# Side-chain changes in a minibinder against a DUF4157 domain-containing protein

The target is a DUF4157 domain-containing protein from Fulvivirgaceae, possibly a single domain of the full protein. Its site is a largely hydrophobic surface of helices and loops, which a 63-residue minibinder approached with two helices.

Target sequence: MIPFQIATNKKLFGQYDGFSFFVFIFYWKGCKQKDEIINHELIHFYQQLEMLFIFHWLLYLLFYGIARLKGKDHMTAYYTIPFEKEAYAFEKDMQYTMHRKFFAWLRFV

Starting binder sequence: DEGIKVLIANYLMYKLLVKLLGGSKKLVKIITIIHKINQIITIIAYEKNRELYEKYKKSKKKQ

At the start, the binder's first helix ran from target Phe102 past Leu52 to Phe55. The second lay against target Tyr46, Leu49 and Met98 and reached the target's N terminus.

All complexes here were modeled, and every outcome is a prediction drawn from those models rather than a measurement. Each mutant was made from, and compared with, the baseline, meaning the best design up to that point. Changes always refer to binder residues.

## Ala9→Leu

Ala9, in the first helix, rested against target Phe102. The predicted effect of leucine was negative. It kept that contact and also reached target Phe103, so the contacts alone did not explain the result, though the space may suit a smaller side chain.

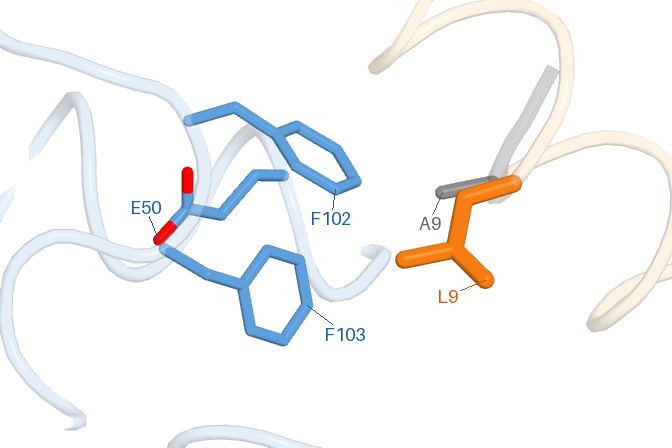
Ala9→Leu beside target Glu50, Phe102 and Phe103, with the old side chain gray, the new one orange and target residues blue. Only one of the repeated predictions is pictured each time, with dashes for its possible hydrogen bonds; a bond that most other predictions lack is treated as absent in the text.

## Tyr14→Asp + Tyr56→Asn

Tyr14, in the first helix, grazed target Leu52, while Tyr56, in the second, lay against target Gln95. The calculation strongly disfavored the pair. Asp14 had no lasting contact, and Asn56 only brushed target Gln95 and Met98. The binder shifted, with Lys5 and Ala9 leaving target Phe102. Either the lost aromatic surface or the added charge could have contributed.

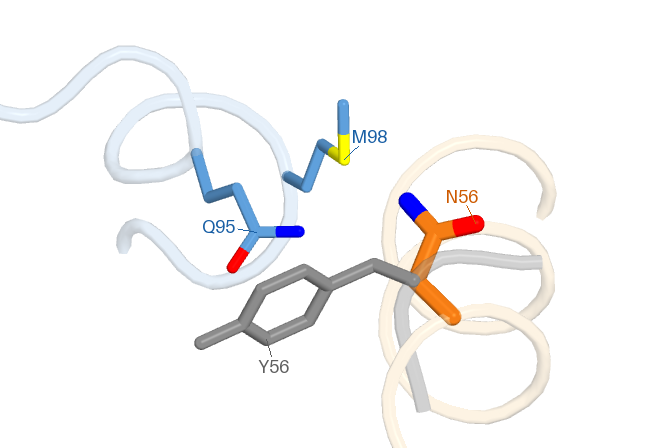
Tyr56→Asn with target Gln95 and Met98.

## Met13→Leu + Asn49→Gln

Met13 touched target Met51, Leu52 and Phe55. Asn49 sat against target Tyr46 and Met98, hydrogen-bonding to that tyrosine and the Thr97 backbone. The predicted effect was neutral, and the baseline stayed. Leu13 kept the same partners, and Gln49 still bonded to target Tyr46 and Thr97, probably because each change preserved the original chemistry.

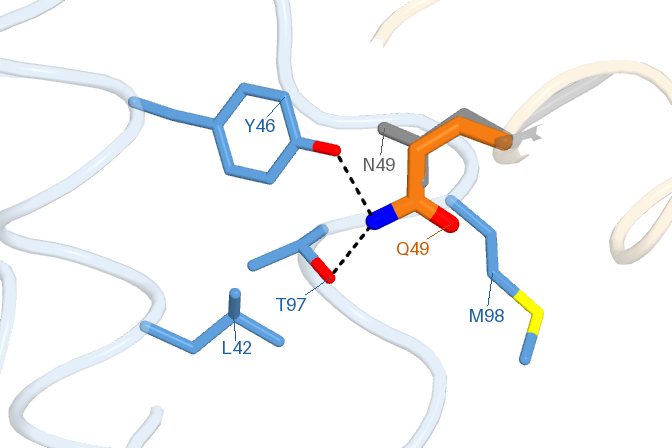
Asn49→Gln with target Leu42, Tyr46, Thr97 and Met98.

## Asn10→Lys

Asn10, in the first helix, hydrogen-bonded to the backbone of target Leu49 and Leu52 and touched the latter residue. Lysine had a large negative predicted effect. It lay against target Glu50 and Leu52 but kept only the bond to Leu49. A short amide can both donate and accept hydrogen bonds, which may suit this backbone better than a long, charged donor.

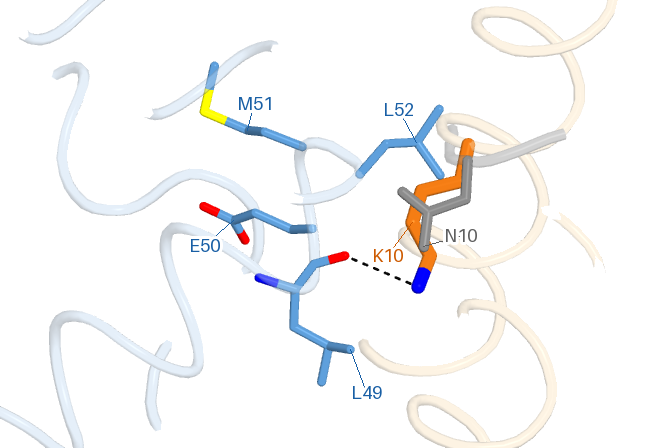
Asn10→Lys with target Leu49, Glu50, Met51 and Leu52.

## Tyr14→Ser

Tyr14 made only glancing contact with target Leu52. Serine was neither favored nor disfavored by the calculation and was not kept. It too skimmed that leucine, suggesting that the ring was dispensable. The earlier Tyr14→Asp + Tyr56→Asn result therefore more likely reflected aspartate itself, the change at 56, or both.

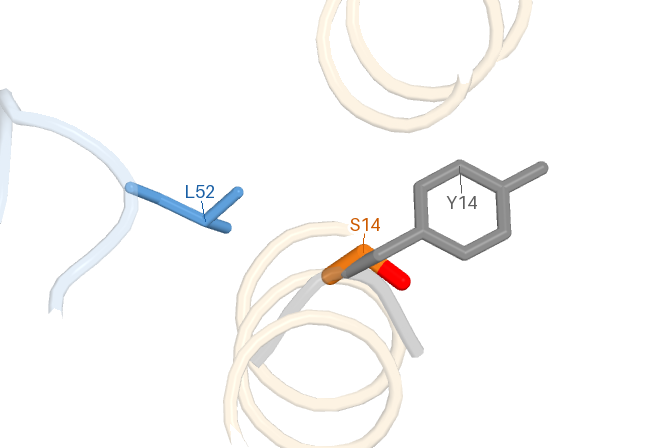
Tyr14→Ser beside target Leu52.

## Thr42→Val + Asn49→Phe

In the second helix, Thr42 touched target Leu49, and Asn49 bonded to target Tyr46 and Thr97. The predicted effect was strongly negative. No reliable placement of the binder emerged, so new contacts could not be read. Phenylalanine cannot reproduce the amide's hydrogen bonds, a plausible cause, although the valine may have contributed.

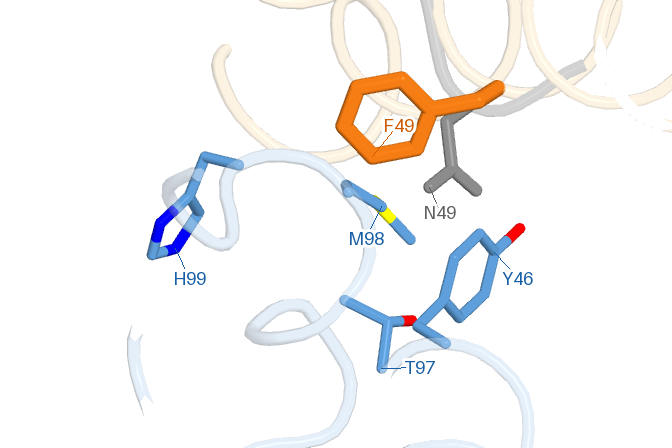
Asn49→Phe, laid onto the baseline's pose, with target Tyr46, Thr97, Met98 and His99.

## Ala9→Lys + Leu52→Phe

Ala9 faced target Phe102, and the binder's Leu52, in the second helix, faced target Met98. This mutant was heavily disfavored by the calculation. Both new residues kept those partners, while binder Met13 lost target Met51. Crowding at position 9 would fit the Ala9→Leu result, but the phenylalanine's share could not be separated.

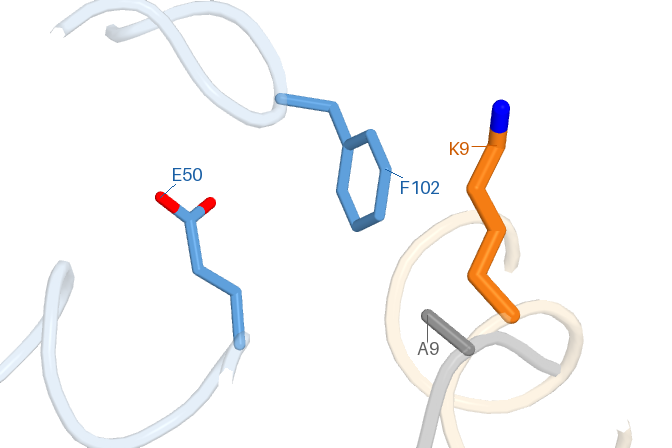
Ala9→Lys with target Glu50 and Phe102.

## Val6→Gln

Val6, in the first helix, nestled against target Glu50 and Phe102. For glutamine, the predicted effect was sharply negative. Both contacts survived, but binder Glu2 lost target Lys101 and its bond to the Phe102 backbone, and binder Asn10 lost its bond to target Leu49. The longer side chain may have unseated this end of the helix.

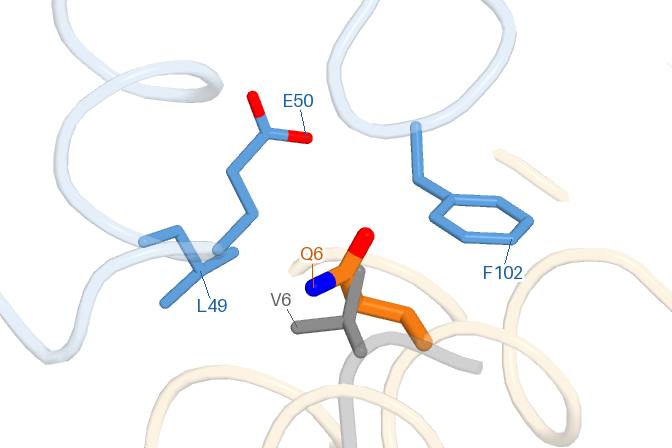
Val6→Gln with target Leu49, Glu50 and Phe102.

## Val6→Met + Thr42→Trp

Val6 met target Glu50 and Phe102, while Thr42 met target Leu49. The calculation disfavored the combination by a wide margin. Met6 kept valine's partners. Trp42 covered target Tyr46 and Leu49, and the binder's own Tyr46 lost both. Tryptophan may have displaced that neighbor, though methionine, like glutamine, may also have been too long for position 6.

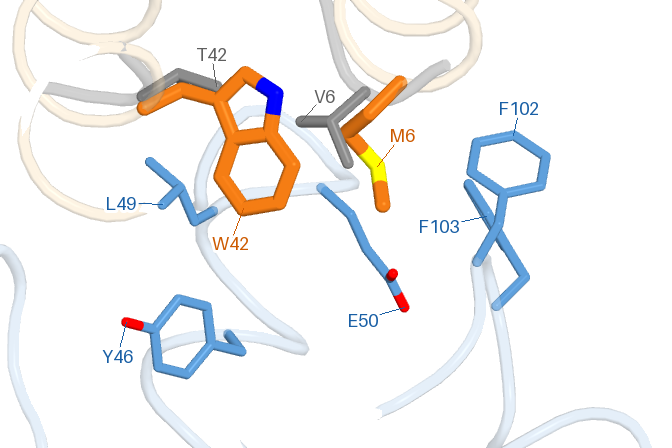
Val6→Met + Thr42→Trp with target Tyr46, Leu49, Glu50, Phe102 and Phe103.

## Leu52→Val

The binder's Leu52 leaned on target Met98. Valine gave a negative predicted effect. It still touched the methionine, and binder Tyr56 even gained a hydrogen bond to target Gln95. The contacts offered no clear explanation, but valine's shorter reach and lower helix propensity are candidates.

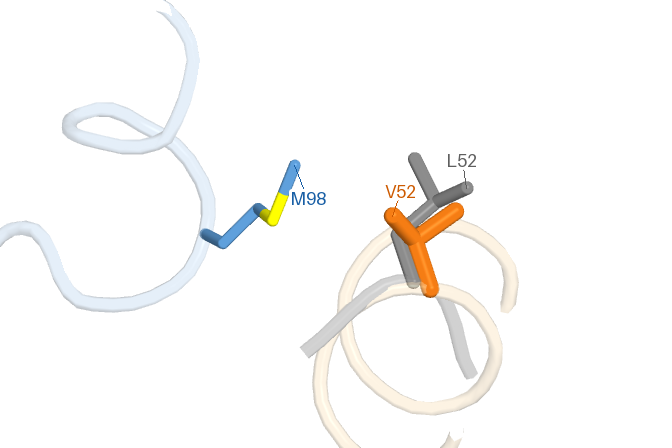
Binder Leu52→Val beside target Met98.

## Glu2→Asn

Near the binder's N terminus, Glu2 touched target Lys101 and bonded to the Phe102 backbone. The calculation was essentially indifferent to asparagine, so the baseline stood. Asn2 bonded to the backbone of target Arg100 and rested on Phe102. One grip on the loop apparently replaced another, with no need for a negative charge.

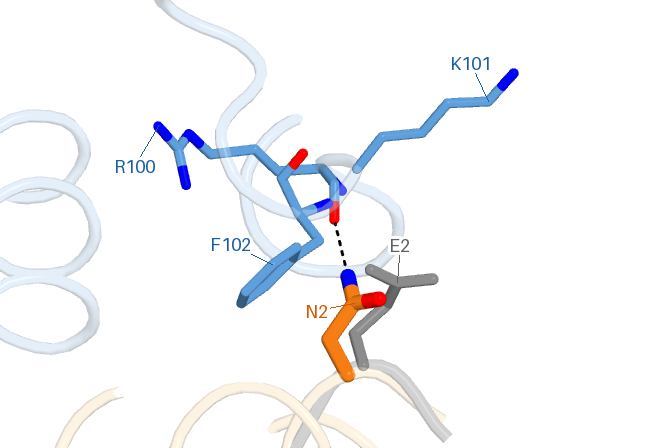
Glu2→Asn with target Arg100, Lys101 and Phe102.

## Leu17→Asn + Lys48→Thr

Leu17, in the first helix, contacted target Phe55, and Lys48, in the second, contacted target Met1. Together the changes had a large negative predicted effect. Asn17 remained against the ring, while Thr48 scarcely reached the methionine. A polar amide is a poor replacement for leucine on an aromatic surface, and threonine is short, so either could have been responsible.

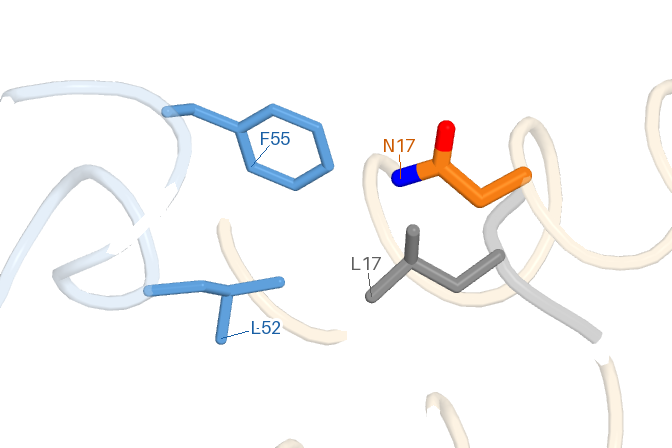
Leu17→Asn with target Leu52 and Phe55.

## Leu52→Met

The binder's Leu52 had target Met98 as its partner. With methionine, the predicted effect was negligible, and leucine was retained. The contact persisted, consistent with methionine supplying the reach and helix compatibility that valine may have lacked.

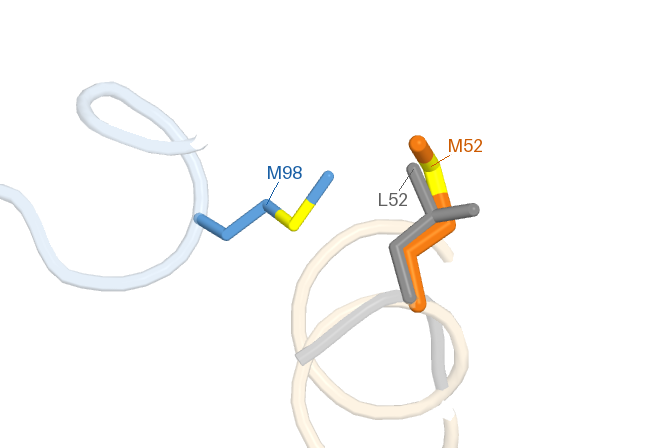
Binder Leu52→Met beside target Met98.

## Asn10→Arg

Asn10 bridged the backbone of target Leu49 and Leu52. Arginine was strongly disfavored by the calculation. Like lysine, it touched target Leu52 but bonded only to Leu49. The same loss in both mutants suggested that the compact amide's paired bonds mattered.

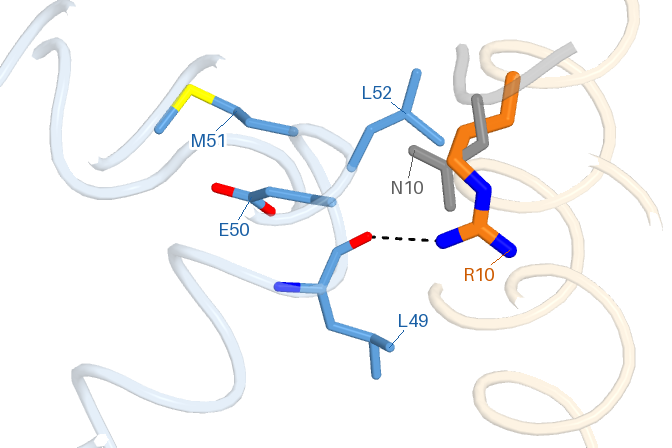
Asn10→Arg with target Leu49, Glu50, Met51 and Leu52.

## Gln39→Met + Leu52→Lys

Gln39, in the second helix, had no persistent target contact, and binder Leu52 adjoined target Met98. The predicted effect was about nil, leaving the baseline unchanged. Met39 stayed clear of the interface, and Lys52 kept the methionine contact. Lysine's hydrocarbon stem probably stood in for leucine, much as methionine had.

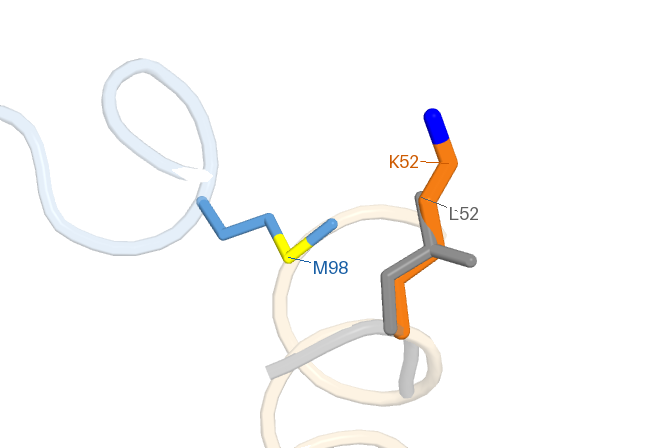
Binder Leu52→Lys beside target Met98.

## Ile34→Leu + Lys48→Arg

Ile34, in the second helix, made no stable target contact, while Lys48 lay against target Met1. The predicted effect was positive, and this mutant became the baseline. Leu34 also lacked a steady partner. Arg48 kept target Met1 and added hydrogen bonds to target Tyr46 and the Ile2 backbone. Its guanidinium group offered a plausible explanation, but neither change was tested alone.

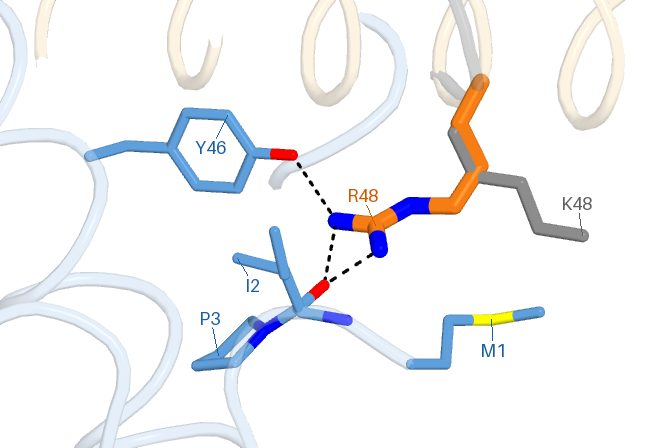
Lys48→Arg with target Met1, Ile2, Pro3 and Tyr46.

## Asn38→Thr

Asn38, in the second helix, touched target Leu52. The calculation favored threonine, which was carried forward. Thr38 contacted target Leu52 and Phe53. Nearby, binder Leu34 now reached target Leu52 and Ile54, and binder His35 reached that same leucine. The smaller, less polar residue may have let the helix settle against this hydrophobic stretch.

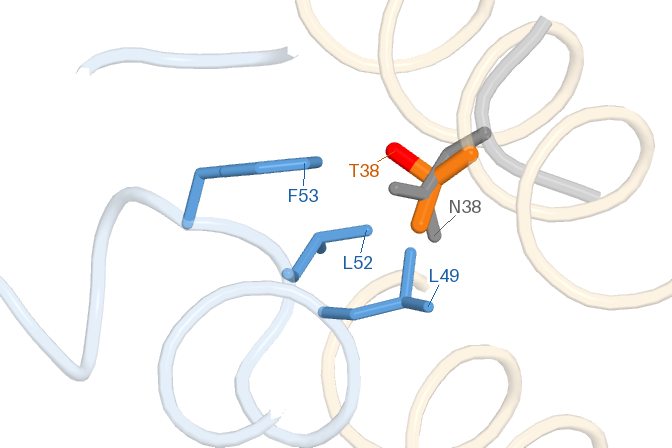
Asn38→Thr with target Leu49, Leu52 and Phe53.

## Ala45→Leu

Ala45, in the second helix, sat against target Tyr46. Leucine had a positive predicted effect and joined the baseline. It contacted target Phe45 instead, and the surrounding packing rearranged. Binder Leu34 gained target Phe22, binder Ile41 exchanged target Val23 and Phe45 for Ile2, and binder Thr38 lost target Phe53. Leucine probably filled hydrophobic space that alanine could not reach.

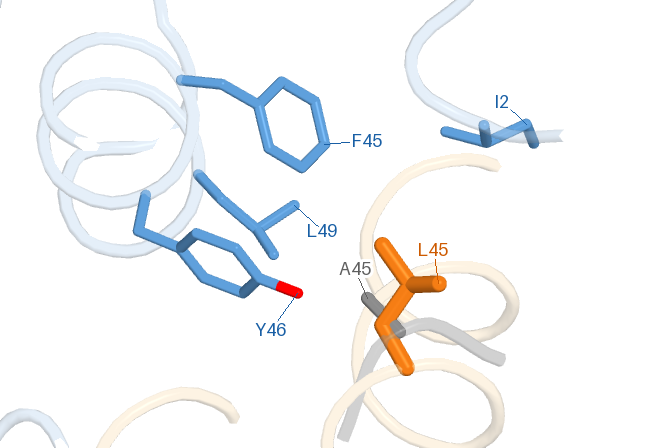
Ala45→Leu with target Ile2, Phe45, Tyr46 and Leu49.

## The resulting design

The best design carried Ile34→Leu + Asn38→Thr + Ala45→Leu + Lys48→Arg, all in the second helix. The calculation favored it strongly over the start, and its interface was modeled with confidence. Arg48 no longer showed steady target contacts in this model, so its earlier hydrogen bonds could not be assumed to explain the final advantage.

Final binder sequence: DEGIKVLIANYLMYKLLVKLLGGSKKLVKIITILHKITQIITIILYERNRELYEKYKKSKKKQ

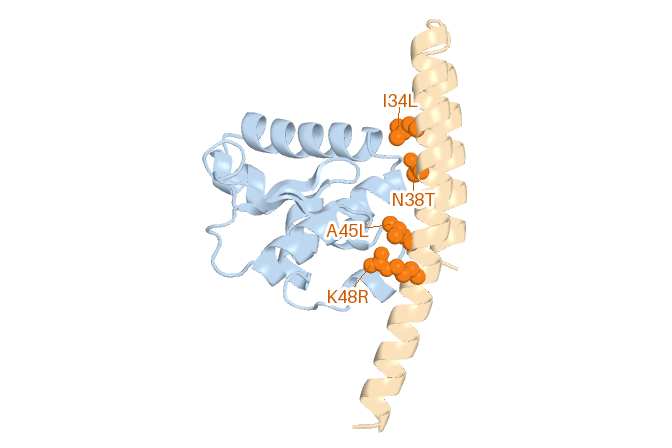
The whole final complex, with the target pale blue, the binder pale orange and side chains that differ from the start as orange spheres.

## What this target wants from a binder

Along the first helix, the predictions favored compact residues facing target Phe102, namely valine at binder position 6 and alanine at 9. They favored asparagine at 10, bonded to the backbone of target Leu49 and Leu52. Hydrophobic residues at 13 and 17 covered target Phe55, while positions 2 and 14 each tolerated a small polar replacement.

Along the second helix, the predictions favored threonine at 38 beside target Leu52 and leucine at 45 against target Phe45. Leucine at 34 and arginine at 48 were favored as a pair. An amide at 49 maintained bonds to target Tyr46 and Thr97, and leucine, methionine or lysine at 52 served against target Met98.

The predictions argued against long basic residues at 10, glutamine at 6, leucine at 9 and valine at 52. Less certainly, because the evidence came from paired changes, they argued against bulky aromatics at 42 or 49 and short polar residues at 17, 48 or 56. Extra hydrophobic bulk was favored only where there appeared to be room for it.